# Substitutions in a minibinder against a bacterial transcriptional regulator

Our target is a transcriptional regulator from Gammaproteobacteria: MDVQDHAALFKALSEPARLRIIHLLHRRGELCVCDLVEALELPQSAVSRHLAYLRHQRLVTARRAGTWMYYQLAPASPFAARLLDMIGGEADALPALCRDADRLASLAPRSCN

Our starting binder has 68 residues: GYDEIIRELREAIRQIRSERLRRDGERALRIAQRLKRGERVSAEDREHLIDFLIFMGAPEELIELVRQ

Computed backbone of the complex, before any changes:
Amino acid sequence: MDVQDHAALFKALSEPARLRIIHLLHRRGELCVCDLVEALELPQSAVSRHLAYLRHQRLVTARRAGTWMYYQLAPASPFAARLLDMIGGEADALPALCRDADRLASLAPRSCN
Amino acid sequence: GYDEIIRELREAIRQIRSERLRRDGERALRIAQRLKRGERVSAEDREHLIDFLIFMGAPEELIELVRQ
């Protein structure tokens, strides 16, 4: 990785919605896109665009199962992996991220499948 | 084609429990039906359909069909 790749990672992480997505995926491993949208209380189109951006930056991967997409963290480098772990490990101190996690817990097993 | 898109959307809508997400899916379905009939749609409507197909993980060839 060069300096431009590192800068792109920090740009990807500078958006609150993307940090919230990362936190939920870090906590749960893999999530249905419907559960992400409901836990975040964001428009479906906004969540999809953030996930596409994270996927383009090689921070998440997606798989389709049946009708729905499932996402998980998949950092492409050791630097990205450490960065995502740092973000995920510190998230419990932030009330907004705790609220996201609480909403997610209340939805299971109410995924779209 | 558009028949396949419509079929995918109907199946997704059937599975959605959230009223908000169901409304998003139903809007996408109406846009797809208009496009199947050869009607013009606004850029906003086209983007809504594309976004919903991406959200579902629809095959890329179906998404590209809507982009034209």
């Amino acid at each position: 990785m060069d300096v431009q790749d590192h800068a792109a990672l920090f740009k990807a992480l500078s958006e609150p919605a993307r940090l919230r997505i990362i936190h939920l995926l870090h906590r749960r491993g893999e999530l249905c896109v419907c559960d992400l949208v409901e836990a975040l209380e964001l428009p479906q189109s906004a969540v999809s665009r953030h996930l596409a951006y994270l996927r383009h930056q090689r921070l998440v991967t997606a798989r389709r199962a049946g009708t729905w997409m499932y996402y998980q963290l998949a950092p492409a480098s050791p630097f990205a992996a450490r960065l995502l772990d740092m973000i995920g490990g510190e998230a419990d101190a932030l009330p907004a991220l705790c609220r996201d996690a609480d909403r997610l817990a209340s939805l299971a097993p109410r995924s779209c499948n | 084609g558009y028949d396949e898109i419509i079929r995918e959307l109907r199946e997704a809508i059937r599975q959605i429990r959230s009223e908000r997400l169901r409304r998003d899916g139903e809007r996408a379905l109406r846009i797809a039906q208009r496009l199947k009939r050869g009607e013009r749609v606004s850029a906003e409507d086209r983007e809504h359909l594309i976004d919903f197909l991406i959200f579902m993980g629809a095959p890329e060839e179906l998404i590209e069909l809507v982009r034209q």

The site centres on the target's V33, C34, V37, Q44 and W68. The binder's L21 and F55 rest on this patch, its A12 and I16 lean against W68, and polar contacts reach the target's E38, R64 and T67. Every structure and outcome here comes from computation, and none from experiment. We compare each candidate with the parent, the best design so far, and keep its substitutions only if it does better.

(1) We begin with A58→V, in a loop where alanine just grazes the target's R64. For binding, this substitution is predicted to be beneficial, and we carry it forward. Valine also only grazes R64, so the contacts do not explain the gain.

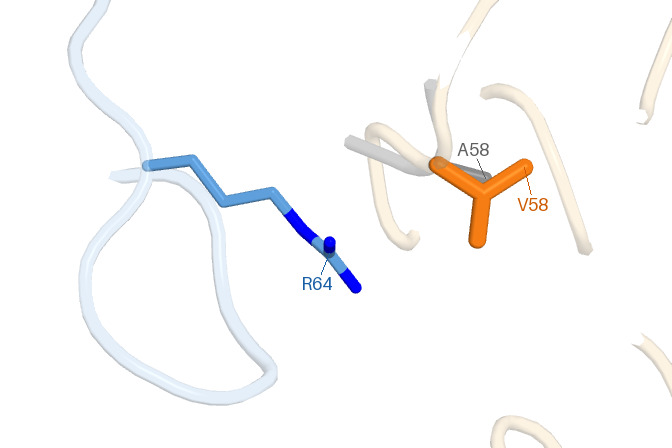
A58→V beside the target's R64, with the old side chain in gray, the new one in orange and the target in blue. These views use one predicted model apiece and draw its polar contacts as dashes; the text counts only contacts that most of the models share.

(2) Next is F55→H/P59→A. F55, in helix 3, lies against the target's V33, C34, V37, Q44 and W68, while loop residue P59 brushes the target's R64. This sequence is expected to bind far more loosely. Histidine hydrogen-bonds to the target's Q44 but leaves C34, V37 and W68, and alanine makes no lasting contact. Lost hydrophobic packing is a likely cause, though we cannot separate the two substitutions.

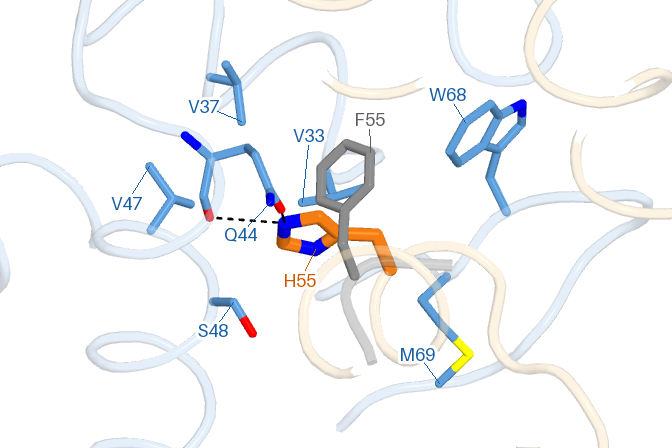
F55→H among target residues including V33, V37, Q44 and W68.

(3) F52→S replaces a helix 3 ring that rests on the target's Q44. In the prediction, this binder underperforms the parent. Serine hydrogen-bonds to Q44, but a small polar group apparently cannot replace the ring's broad packing surface.

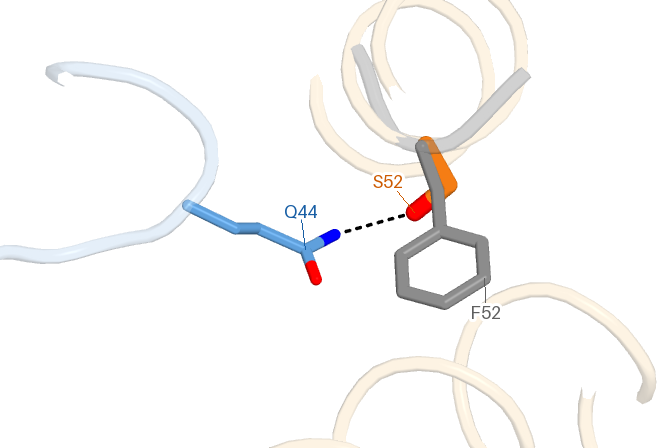
F52→S beside the target's Q44.

(4) Y2→W sits early in helix 1, where tyrosine has no stable contact with the target. Computed binding strength seems about level with the parent's, so we keep tyrosine. Tryptophan finds no partner on the target either, which probably explains why little changes.

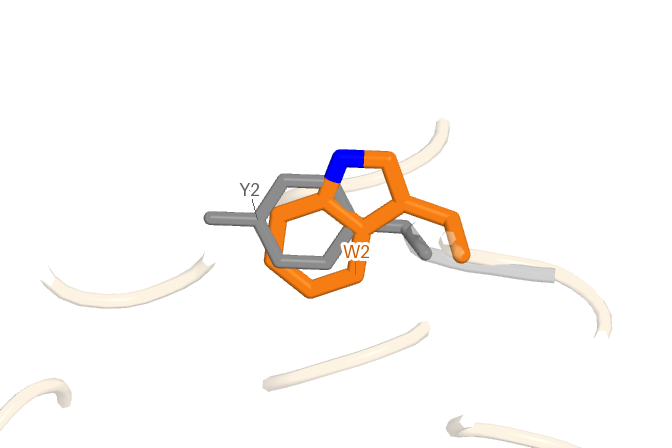
Y2→W, with no target residue near enough to draw.

(5) Now take L21→V in helix 2, where leucine nestles among the target's C34, V37, E38 and Q44. The substitution is predicted to be strongly detrimental. Valine only skims C34 and V37, and the binder's R20 loses its salt bridge to the target's E38. One carbon shorter, valine probably cannot reach far enough to fill this space.

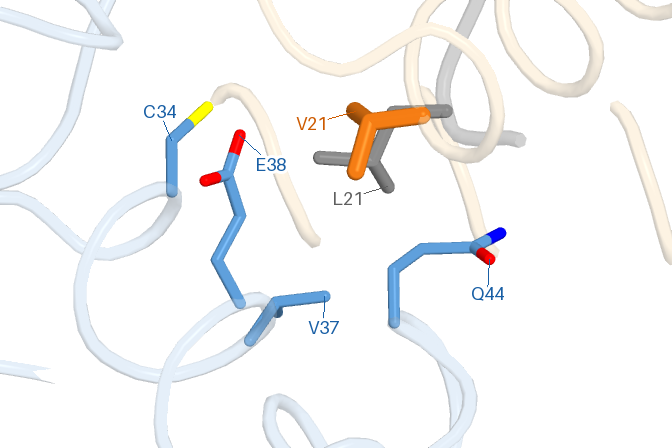
L21→V facing the target's C34, V37, E38 and Q44.

(6) E8→Q removes the charge from a helix 1 residue that forms a salt bridge with the target's R64. The modelled sequence binds about as tightly as before, and the parent stays. Glutamine still hydrogen-bonds to R64, suggesting that a neutral polar partner is enough here.

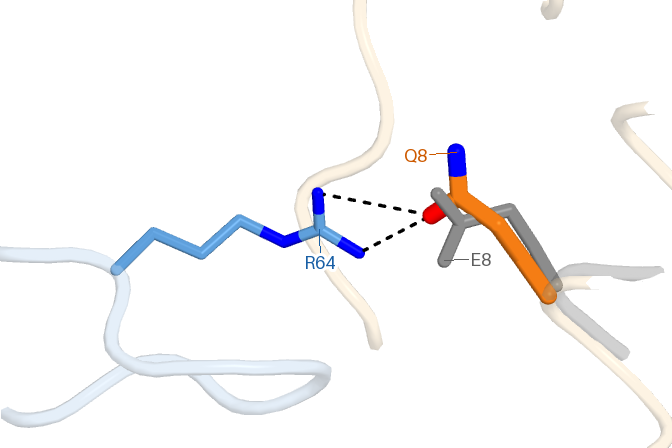
E8→Q beside the target's R64.

(7) In E11→H/L21→W, we change a helix 1 glutamate that brushes the target's T67, along with the leucine seated on the target's C34, V37, E38 and Q44. This binder is predicted to fall far short of the parent. It cannot be placed reliably on the target, so we have no new contacts to read. Tryptophan may be too bulky for leucine's space, though histidine could contribute.

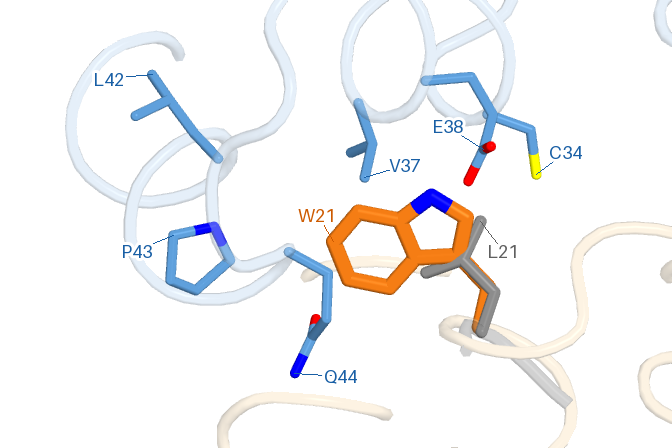
L21→W laid onto the parent's pose, near target residues including C34, V37, E38 and Q44.

(8) R17→W lies in the loop after helix 1, where arginine makes glancing contact with the target's R110. Predicted binding strength is lower than the parent's. Tryptophan settles against R110 and removes a pairing of like charges, so the contacts leave this loss unexplained.

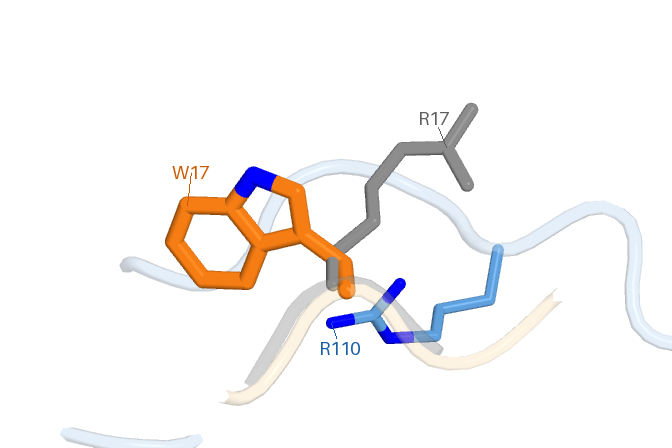
R17→W beside the target's R110.

(9) Consider Q15→R/R20→K. Q15, in helix 1, hydrogen-bonds to the target's T67 and W68; R20, in helix 2, forms a salt bridge with the target's E38 and a hydrogen bond to its L42 backbone. For modelled binding, the pair is detrimental. The new arginine lies against the target's N113 instead, and lysine holds no lasting contact. Losing either set of polar bonds could be responsible. Notice that keeping a positive charge does not guarantee keeping a salt bridge.

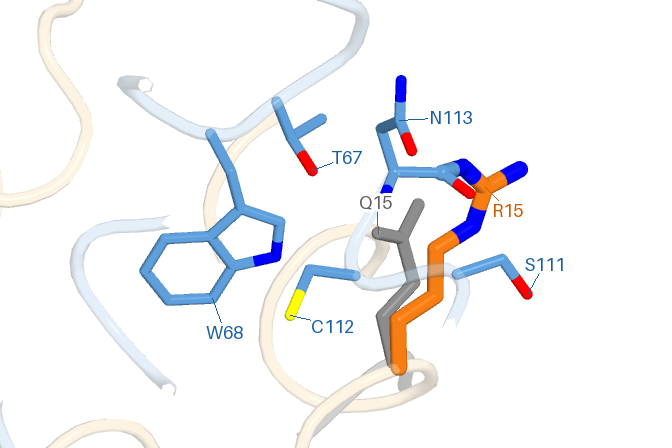
Q15→R with the target's T67, W68, S111, C112 and N113.

(10) G25→A adds a methyl group in helix 2, at a position with no regular target contact. This sequence is predicted to bind more tightly and becomes the parent. Alanine also stays off the target, and the binder's R20 and L21 even lose their respective links to the target's E38 and V37. The contacts do not explain the gain, but alanine favors helices more than glycine does and may steady the fold.

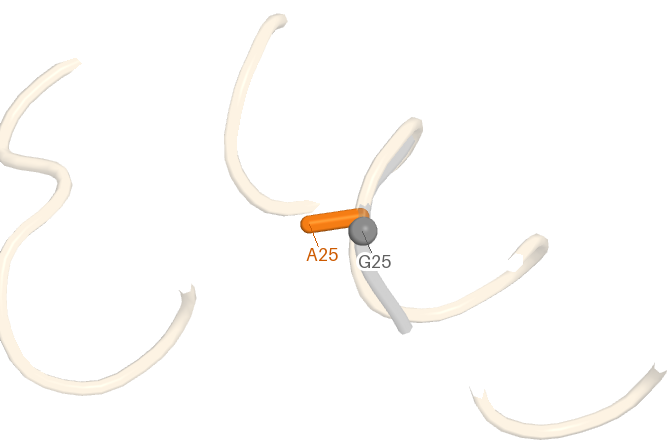
G25→A, with no target residue close enough to show.

(11) M56→V alters the end of helix 3, where methionine leans on the target's W68 and its backbone hydrogen-bonds to the target's R64. This binder is computed to underperform the parent by a wide margin. The backbone bond survives, but valine meets the target's T67 in place of W68. A short side chain that branches near the backbone may suit neither the reach to W68 nor the helix.

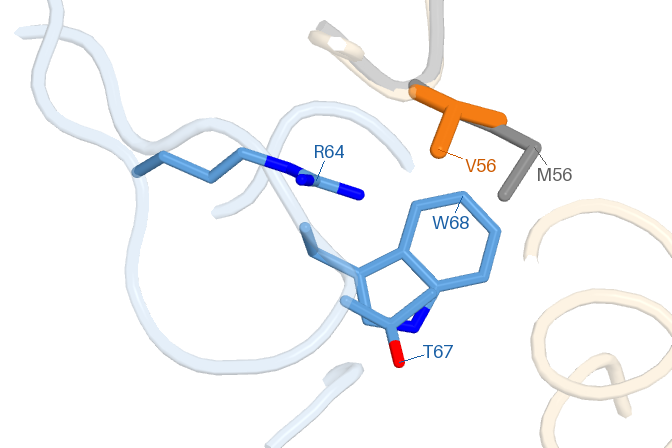
M56→V near the target's R64, T67 and W68.

(12) I16→V/E47→Q trims a loop residue resting on the target's W68 and neutralizes a helix 3 residue with no stable target contact. Computed binding strength is higher than the parent's, so both substitutions go forward. Valine keeps the W68 contact, and glutamine stays off the target. The binder's R20 regains its salt bridge to the target's E38, and L21 again meets the target's V37. Helix 2 may be better seated, but we cannot credit either substitution alone.

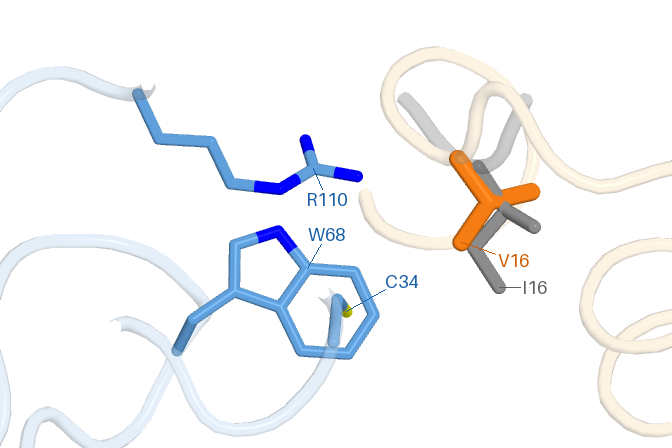
I16→V with the target's C34, W68 and R110.

(13) R20→L/L21→V changes neighbours in helix 2: the arginine bonded to the target's E38 and L42, and the leucine against its C34, V37 and Q44. The predicted effect on binding is detrimental. L20 touches E38 without either polar bond, while V21 contacts the target's C34, V37 and W68 but not Q44. New contacts elsewhere, including the binder's D24 on that Q44, apparently cannot offset the lost bonds and shorter reach.

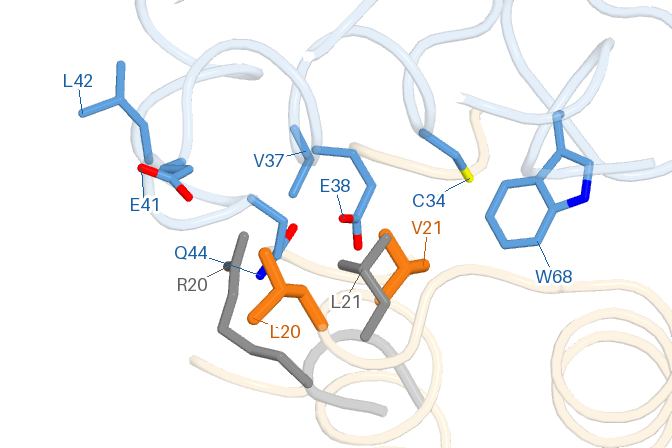
R20→L/L21→V among target residues including C34, V37, E38, L42 and Q44.

(14) F55→G removes the helix 3 ring that spans the target's V33, C34, V37, Q44 and W68. The sequence is expected to bind much more loosely. Glycine offers only a backbone hydrogen bond to the target's M69, and the target's W68 also loses its packing with the binder's A12 and its hydrogen bond with Q15. The ring probably both covers the patch and supports neighbouring contacts.

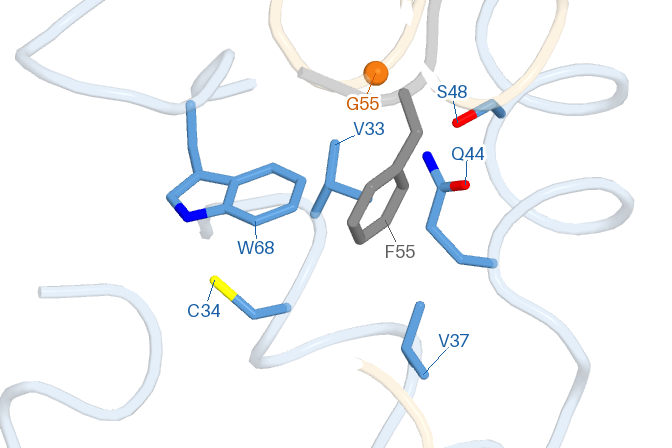
F55→G over the target's V33, C34, V37, Q44, S48 and W68.

(15) With M56→L, we return to the helix 3 methionine that contacts the target's W68 and R64. The modelled binder underperforms the parent. Leucine keeps both contacts, and the binder's D51 gains a salt bridge with the target's R49, but the binder's G57 loses its backbone bond to R64. As with valine, branching may fit less comfortably than methionine's flexible chain.

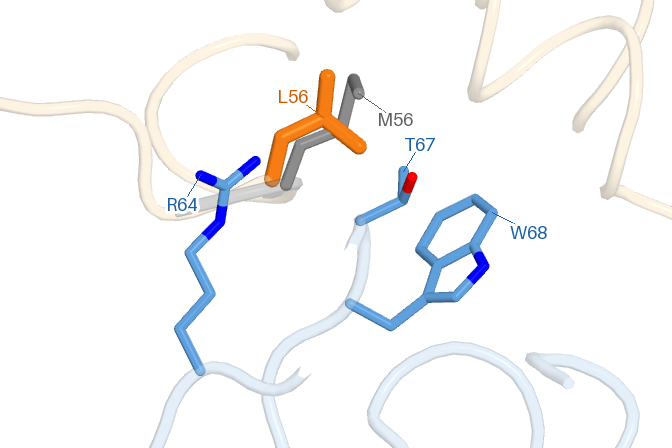
M56→L near the target's R64, T67 and W68.

(16) F52→R puts a positive charge in helix 3, where phenylalanine lies against the target's Q44. Predicted binding strength is far below the parent's. No dependable bound arrangement emerges, so contacts cannot tell us why. Together with the serine result, this suggests that the position prefers a large nonpolar side chain.

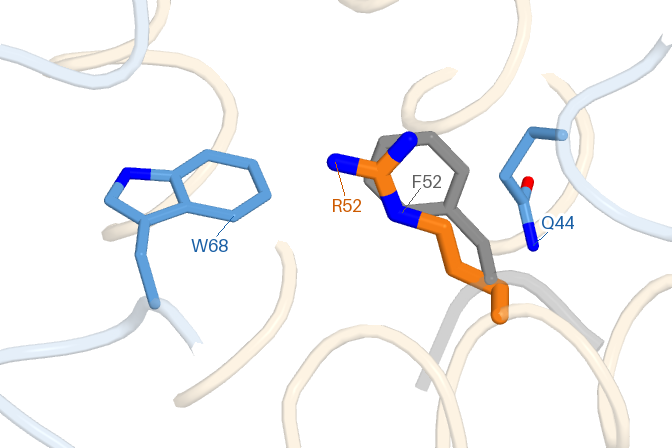
F52→R with the target's Q44 and W68.

(17) R17→F/D51→T replaces the loop arginine now resting on the target's R110 and a helix 3 aspartate touching the target's S45. For binding, the pair is predicted to be detrimental. Phenylalanine scarcely reaches R110, while threonine retains S45. The result echoes R17→W, hinting that this loop is poorly suited to an aromatic residue, although the loss of aspartate may also matter.

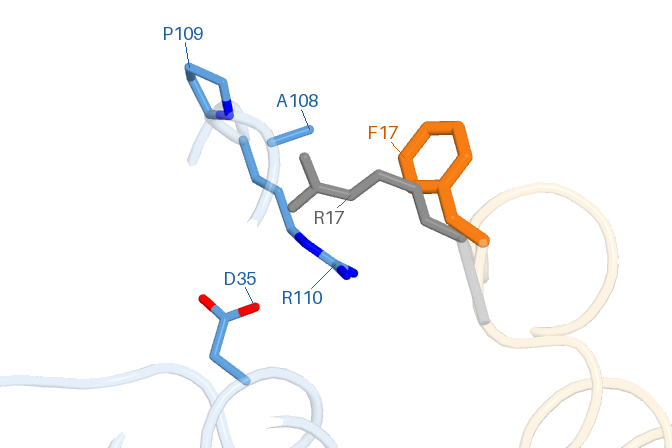
R17→F near the target's D35, A108, P109 and R110.

Our best design is candidate 12, which carries I16→V/G25→A/E47→Q/A58→V. It is predicted to bind far better than the starting binder, and its interface is modelled with confidence.

Here is its sequence: GYDEIIRELREAIRQVRSERLRRDAERALRIAQRLKRGERVSAEDRQHLIDFLIFMGVPEELIELVRQ

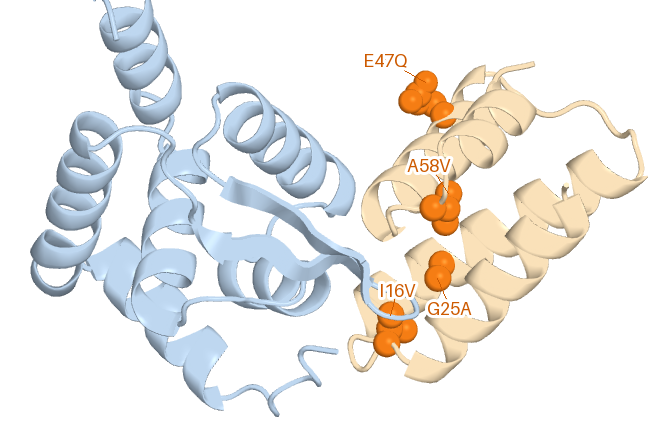
The final complex, with the target in pale blue, the binder in pale orange and the side chains that differ from the start as orange spheres.

So what does this target want? The predictions favor a closely fitted hydrophobic centre, with the binder's L21 and F55 on the patch around the target's C34 and V37, its F52 against the target's Q44, and its unbranched M56 on the target's W68. Around that centre, they favor keeping the binder's Q15 for hydrogen bonds to the target's T67 and W68, and its R20 for the target's E38, though both were changed only in pairs. Binder position 8 accepts glutamate or glutamine opposite the target's R64.

The predictions argue against shrinking L21 or F55, putting polar residues at position 52 or branching position 56, and, less certainly, against extra bulk at 21 or aromatics at 17. The computed gains come from modest substitutions at the edge of the interface or away from it: alanine at 25, valine at 58, and valine at 16 together with glutamine at 47.